# Stepwise replacements in a minibinder for peptide deformylase

The target was peptide deformylase from Chloroflexota.

Target sequence: MMIRKIKTIGDPVLRKKARKVDKLNRDHQKLIDDMIETMRASDGIGLAAPQIGIPERIIVVELEQDENNPGSGVTYALVNPELSNYSTDKDDKPEGCLSIPGWAGEVARSLRVTVKGMDRQGNRVKFEAEGAVARAFQHEVDHLDGVLSSTNSSPQTGCGGWRTKIRRRRCNCKW

Starting binder: EPLDRAEMAEHFINVLRRRFLVAAFVRDPARRRRRQREAVAYVIRKAARYLRRNGFSPEEIEEIREELLAAGRRMAQ

Co-folded model of the target and the binder:
Amino acid sequence: MMIRKIKTIGDPVLRKKARKVDKLNRDHQKLIDDMIETMRASDGIGLAAPQIGIPERIIVVELEQDENNPGSGVTYALVNPELSNYSTDKDDKPEGCLSIPGWAGEVARSLRVTVKGMDRQGNRVKFEAEGAVARAFQHEVDHLDGVLSSTNSSPQTGCGGWRTKIRRRRCNCKW
Amino acid sequence: EPLDRAEMAEHFINVLRRRFLVAAFVRDPARRRRRQREAVAYVIRKAARYLRRNGFSPEEIEEIREELLAAGRRMAQ
Repeated sequence: MMIRKIKTIGDPVLRKKARKVDKLNRDHQKLIDDMIETMRASDGIGLAAPQIGIPERIIVVELEQDENNPGSGVTYALVNPELSNYSTDKDDKPEGCLSIPGWAGEVARSLRVTVKGMDRQGNRVKFEAEGAVARAFQHEVDHLDGVLSSTNSSPQTGCGGWRTKIRRRRCNCKW
Repeated sequence: EPLDRAEMAEHFINVLRRRFLVAAFVRDPARRRRRQREAVAYVIRKAARYLRRNGFSPEEIEEIREELLAAGRRMAQ
């Protein structure tokens, strides 16, 4: 497993719709290992394959164990993930993105979603995500559709409370 | 494709930058500086671990450690 280069805003791969994975193979297992290594090395809580230049529908999500965050402490690796049953209640919370260095902004996300897809063994999975884990899944699935958090956010709603440094609209927080 | 030394340094400087952005929310200057020093120490330890796992030499790791220290001093200003 190795750290992969994170593609940054301006790279065309970040704006493309990633293709579905038809058959999982050993190259995908190595890719997932590298995605987890890259995410952990970056202190990130999620990563989508397009962020390392691979236009395939694969995501990883991992939040540090926290009693207040259901689903934290679990490493998710999902292939062909799909979200549904978006709750009507939402919250505005800060999000950063490894592909937009120095940026953070508040983004409204549903508090709960249903997550479906395949795990890395090829088994179909379906579960309910809530809170910070739900937010992470919505963020990462957006990457698979070429959507960046900055597209869904106003810097005024997210970065307005940050300090007034030269790059105040471009901050890099963990969410 | 593997990252070279300069790319790895940039990778961990970006990790440090994010932690400094979070520390900026701490209003008390003394507590903020403490959080910044803690962030530098933390990122240095993390970088050393990951650089060893990715096959970097002790000399390369020390060079990146020095870059992280310098970056932390610049960011603290």

All structures and binding effects described here are predictions, and none was measured.

## Step 1: F12L, R18H, A24S, K46R

Together, F12L, R18H, A24S and K46R were computed to be unfavorable, so the starting binder remained the working design. In the binder's first helix, F12 had packed against target I3 and A41, whereas the smaller leucine only grazed A41. H18 traded a hydrogen bond to the target's S42 backbone for one to C97. R46 preserved lysine's contacts, and position 24 contributed little either way. The binder shifted, possibly because its nonpolar packing had thinned.

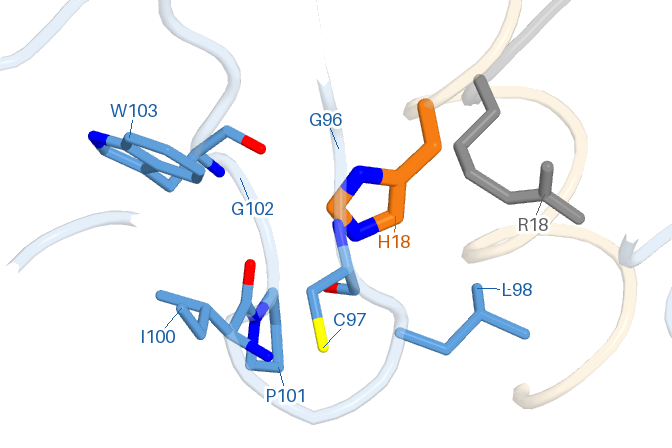
R18H near target C97 and L98, with the old side chain gray, the new one orange and target residues blue. Each close-up shows one of several predicted models, with close polar atoms joined by dashes; some don't hold up in repeat predictions, and the text doesn't count them.

## Step 2: L3V, R19A

The pair L3V and R19A was computed to be strongly unfavorable. L3, in the binder's opening loop, had rested on target I3, R4 and K5, while R19 had formed a salt bridge with target D43. Valine is shorter and alanine uncharged, so two anchors may have weakened at once. No reliable binding arrangement emerged.

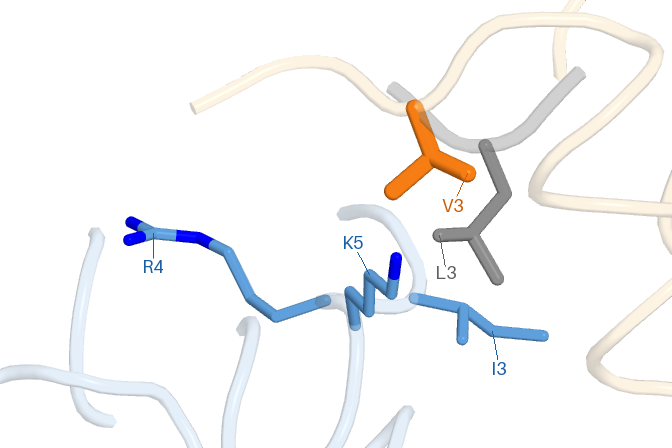
L3V beside target I3, R4 and K5.

## Step 3: L3S, N14T, R18Y, V22E

Combining L3S, N14T, R18Y and V22E was also computed to be highly unfavorable, and the binder could not be placed with confidence. N14 and V22 had lacked stable contacts. The likelier causes were the small, polar serine in L3's packing site and the removal of R18, which had hydrogen-bonded to target S42.

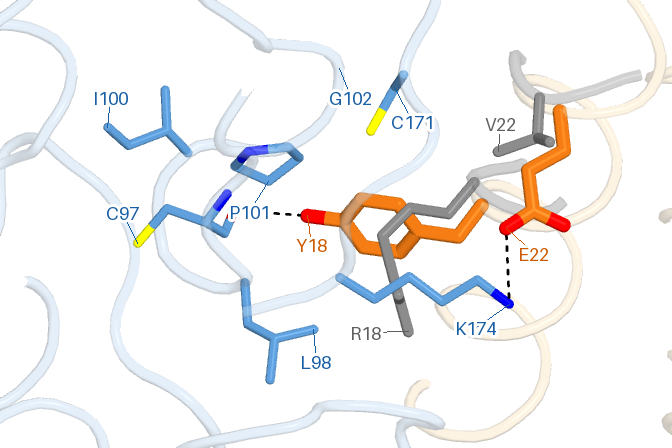
R18Y and V22E near target L98, P101, G102 and C171.

## Step 4: L21M, F25L

L21M with F25L was computed to be favorable, and this variant became the working design. Both positions lay in the first helix. L21 had packed against target W162, while M21 lay against R170. Flexible, unbranched methionine may have fitted this surface more easily. Position 25 made no lasting contact before or after, but its share in the gain was not isolated.

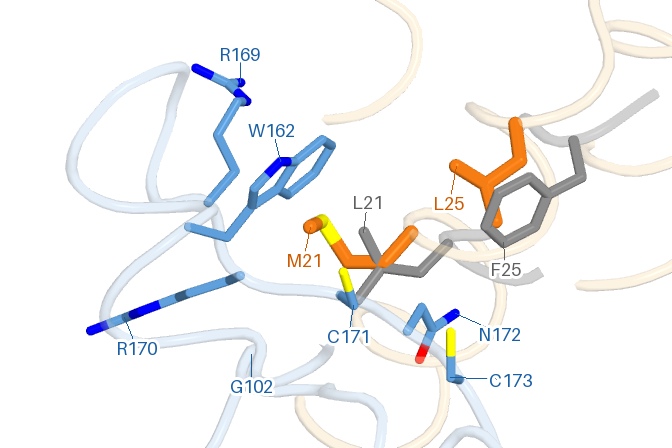
L21M and F25L near target W162, R170 and C171.

## Step 5: V15T, R18N, Y50E, N54H

For V15T, R18N, Y50E and N54H, the computed effect was very unfavorable. Y50, in the second helix, had covered target I3, E37, R40 and A41. Glutamate gave up that packing and brought a negative charge close to E37, probably causing repulsion. H54 lost asparagine's hydrogen bond to the target's I3 backbone. T15 loosened its contact with target S42, and N18 bonded to target G102 instead of S42.

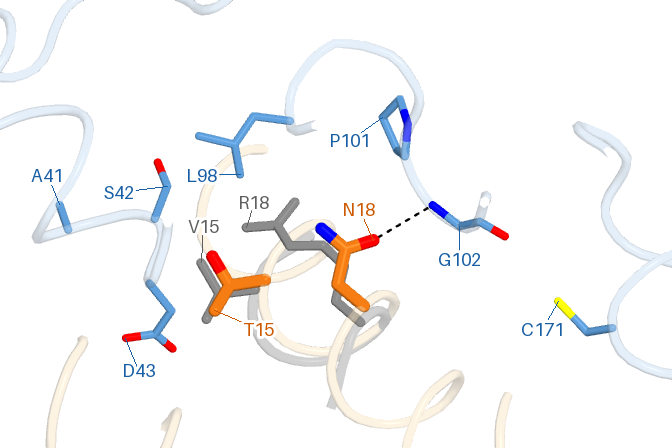
R18N and V15T near target S42, D43 and G102.

## Step 6: L25G, Y50F

L25G and Y50F together were computed to be strongly unfavorable. The contacts did not explain this: F50 packed against the same four target residues as tyrosine, and L25 had no steady contact to lose. Glycine tends to destabilize helices, so G25 may have weakened the binder's own fold.

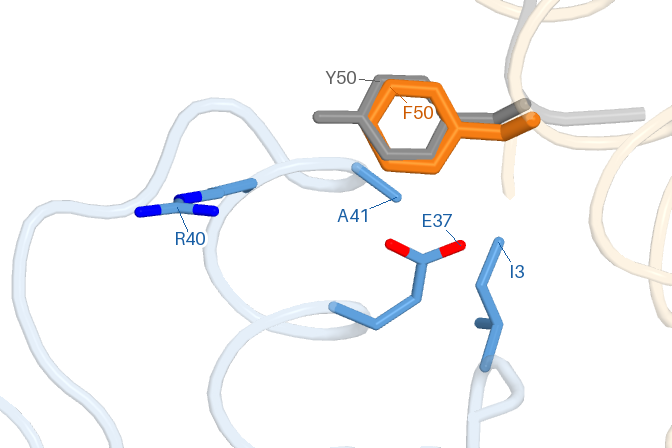
Y50F against target I3, E37, R40 and A41.

## Step 7: H11L, Y50F, L51S, E59R

The set H11L, Y50F, L51S and E59R was computed to be favorable, and all four were carried into the working design. H11 had packed on target A41 and S42 and hydrogen-bonded to S42. L11 kept only the A41 contact, where a nonpolar side chain may have suited alanine's methyl group. F50 again preserved the ring's packing, while positions 51 and 59 made no stable target contact.

No single replacement could be credited. However, the presence of Y50F here pointed to L25G as the problem in step 6.

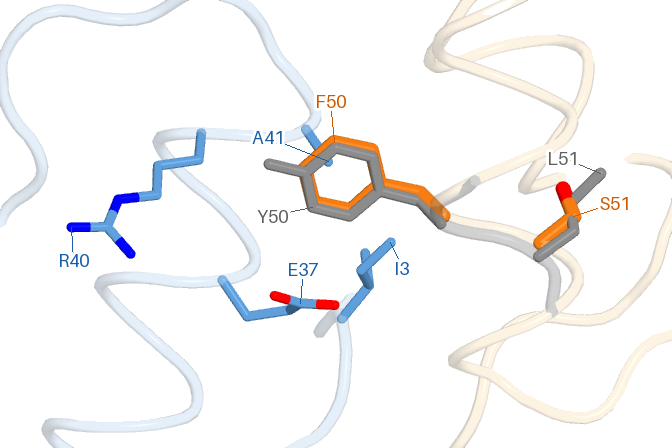
Y50F and L51S, with target I3, E37, R40 and A41.

## Step 8: L3F, E7I, F12W, R19L

Introducing L3F, E7I, F12W and R19L was computed to be very unfavorable, and the modelled complex became unreliable. E7 and R19 had formed salt bridges with target K5 and D43, which neither nonpolar substitute could make. The bulkier side chains at positions 3 and 12 may also have crowded their packing sites.

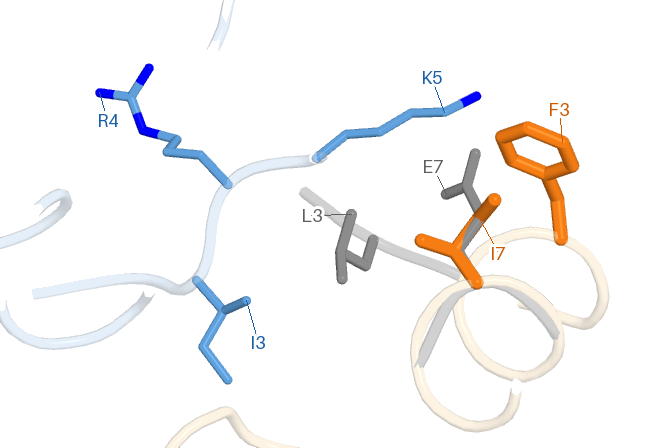
L3F and E7I, overlaid on the earlier design's pose, beside target I3, R4 and K5.

## Step 9: N14I, F20E, N54H, Q77Y

N14I, F20E, N54H and Q77Y gave a strongly unfavorable computed result. As in step 5, H54 kept the hydrogen bond to target E37 but lost the one to the I3 backbone. Binder R18 also lost its bond to target S42, and added packing apparently did not compensate. The other three positions had little or no target contact, though F20E could have disturbed the binder's fold.

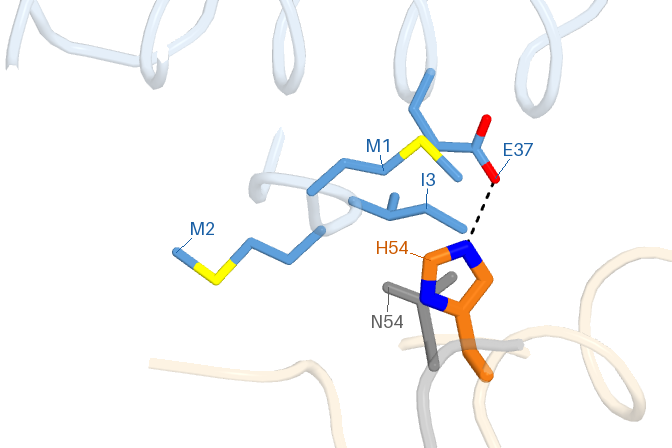
N54H near target M2, I3 and E37.

## Step 10: L11Y, V15R, M21L, N54Y

The replacements L11Y, V15R, M21L and N54Y were computed to be highly unfavorable, leaving no dependable model of the complex. L11 had sat against target A41, and V15 against S42 and D43, where larger residues may not have fitted. M21, by now packed on target G102 and C171, reverted to leucine. Tyrosine at position 54 was unlikely to reproduce asparagine's two hydrogen bonds.

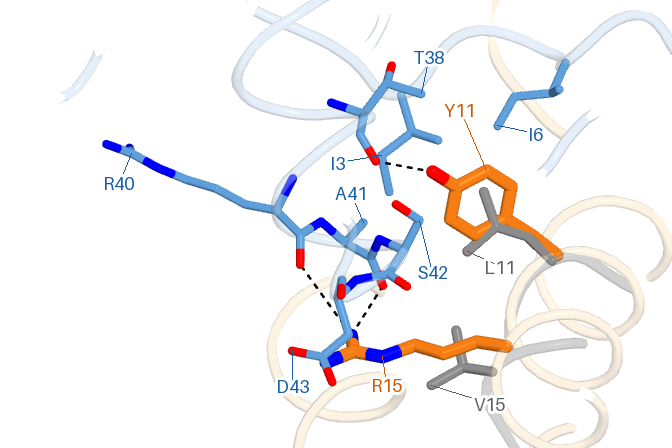
L11Y and V15R near target A41, S42 and D43.

## Step 11: F50H, N54Q

F50H with N54Q was computed to be roughly neutral, and the working design was retained. H50 still packed on target I3 and A41, and it hydrogen-bonded to E37. Q54 gave up its own E37 bond but bonded to the target backbone at both M1 and I3. The pair seemed to redistribute the same jobs, with the amide still holding the I3 backbone.

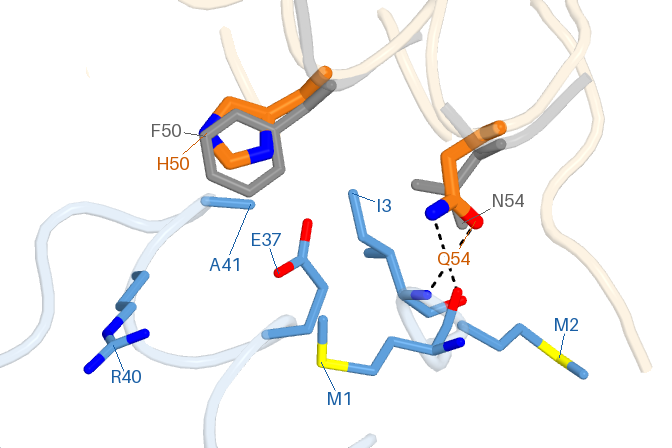
F50H and N54Q near target M1, I3, E37 and A41.

## Step 12: D4T, Y42K

The computed effect of D4T and Y42K was about neutral, and neither was kept. Position 4 made no steady contact in either form. Y42, in the second helix, had packed on and hydrogen-bonded to target D43, but lysine formed no lasting interaction despite its complementary charge. Y42's contacts thus appeared dispensable, perhaps because binder R19 and K46 already paired with D43.

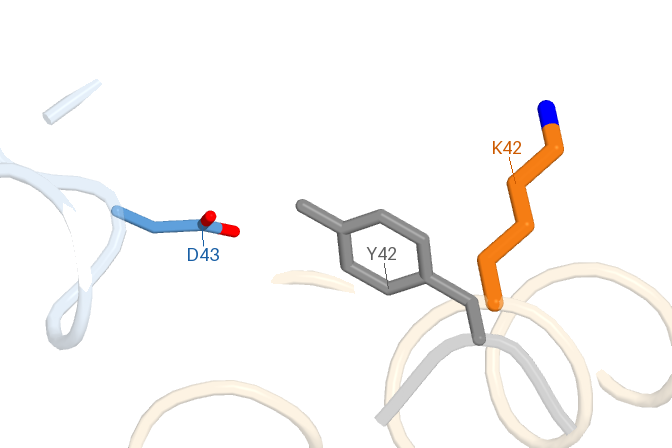
Y42K near target D43.

## Step 13: R18Q, F50D

R18Q plus F50D was computed to be unfavorable. Q18 lost the hydrogen bond to the target's S42 backbone. D50 retained only A41 of the ring's four target partners, and binder F12 lost its packing on A41. Like glutamate in step 5, a carboxylate seemed poorly suited to a partly nonpolar patch bordered by acidic E37.

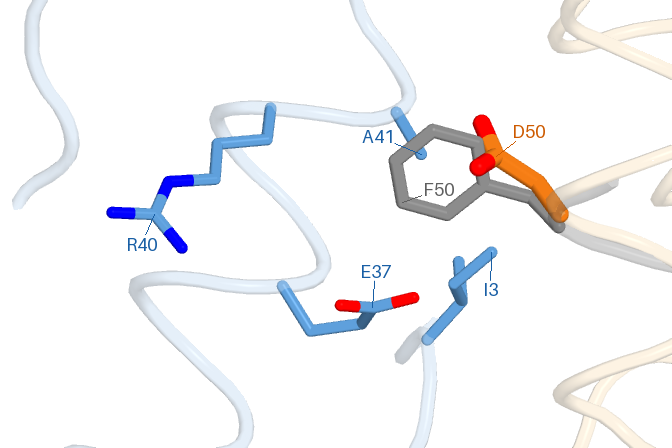
F50D beside target I3, E37, R40 and A41.

## Step 14: D4T, F12I

Pairing D4T with F12I was computed to be strongly unfavorable. I12 scarcely reached target A41, the binder shifted, and its N54 lost the hydrogen bond to target E37. Since D4T had been tolerated in step 12, F12I was the likelier cause. Leucine here had also accompanied a shift, suggesting that the phenyl ring helped seat the binder.

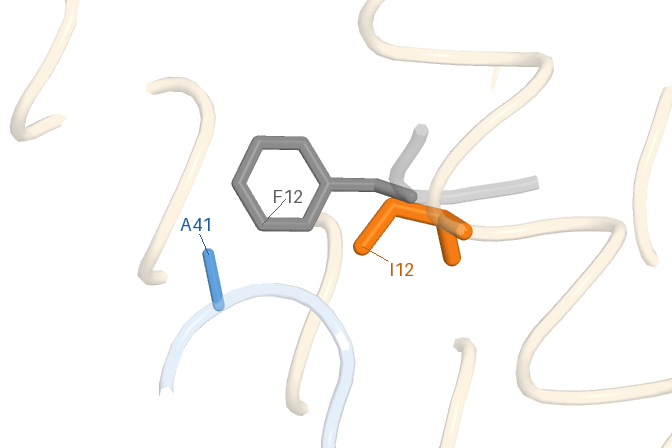
F12I near target A41.

## Step 15: R18V, M21S, K46F, F50Y

With R18V, M21S, K46F and F50Y, the computed outcome was very unfavorable. F46 packed on target A41, S42 and D43 but sacrificed lysine's salt bridge to D43 and hydrogen bond to the R40 backbone. V18 exchanged its bond to target S42 for packing on G96 and L98, and S21 bonded to the target's G102 backbone.

The binder shifted, Y50 no longer packed on target I3 or E37, and binder E7, F12 and N54 each lost an interaction. The new contacts apparently could not make up for these losses.

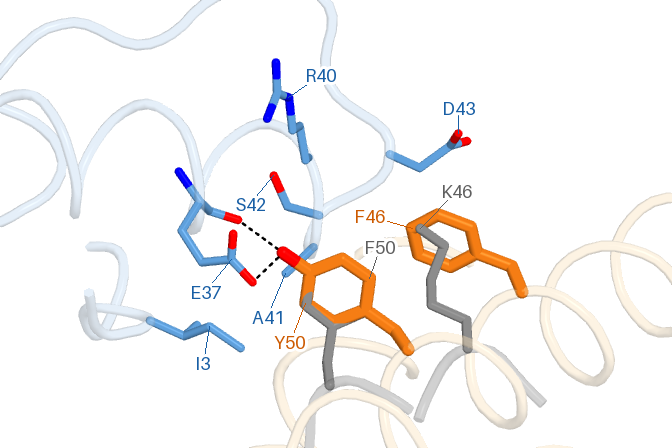
F50Y and K46F near target R40, A41, S42 and D43.

## Step 16: E7K, M21R

E7K and M21R were computed to be highly unfavorable, with no trustworthy placement of the binder. E7K turned the salt-bridge partner of target K5 into a like charge. M21R put a charged group where methionine had packed on target G102 and C171. Either could have been responsible.

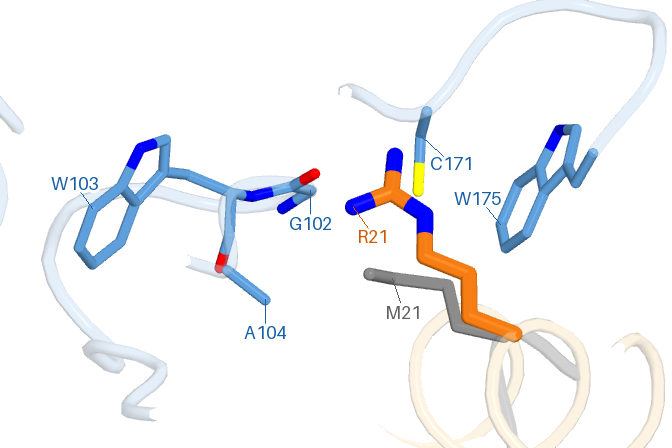
M21R, overlaid on the earlier design's pose, near target G102, A104 and C171.

## The final design

The best design came from step 7 and carried H11L, L21M, F25L, Y50F, L51S and E59R. Its predicted binding was far more favorable than the starting binder's, with a confidently modelled interface.

Final binder: EPLDRAEMAELFINVLRRRFMVAALVRDPARRRRRQREAVAYVIRKAARFSRRNGFSPREIEEIREELLAAGRRMAQ

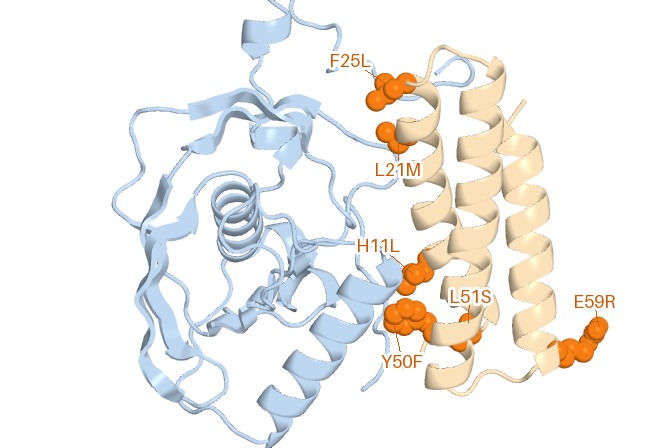
The final complex, with the target pale blue, the binder pale orange and side chains that differ from the start as orange spheres.

## What this target wants

The predictions favored nonpolar packing around target I3 and A41, supplied by binder L3, M8, L11, F12 and a ring at position 50. Compact V15 lay against target S42 and D43, and flexible M21 against G102 and C171.

Around this packing, they favored complementary charges: binder E7 for target K5, R19 and K46 for D43, and R53 for E37. Hydrogen bonds to the target backbone recurred in the better designs, from R18 to S42, K46 to R40, and an amide at position 54 to I3. Binder Y42 appeared replaceable.

The predictions disfavored variants that replaced L3, F12 or R18, removed the salt bridges, or placed an acid at position 50, a ring at 54 or glycine at 25. Because replacements always came in groups, these preferences remained inferences.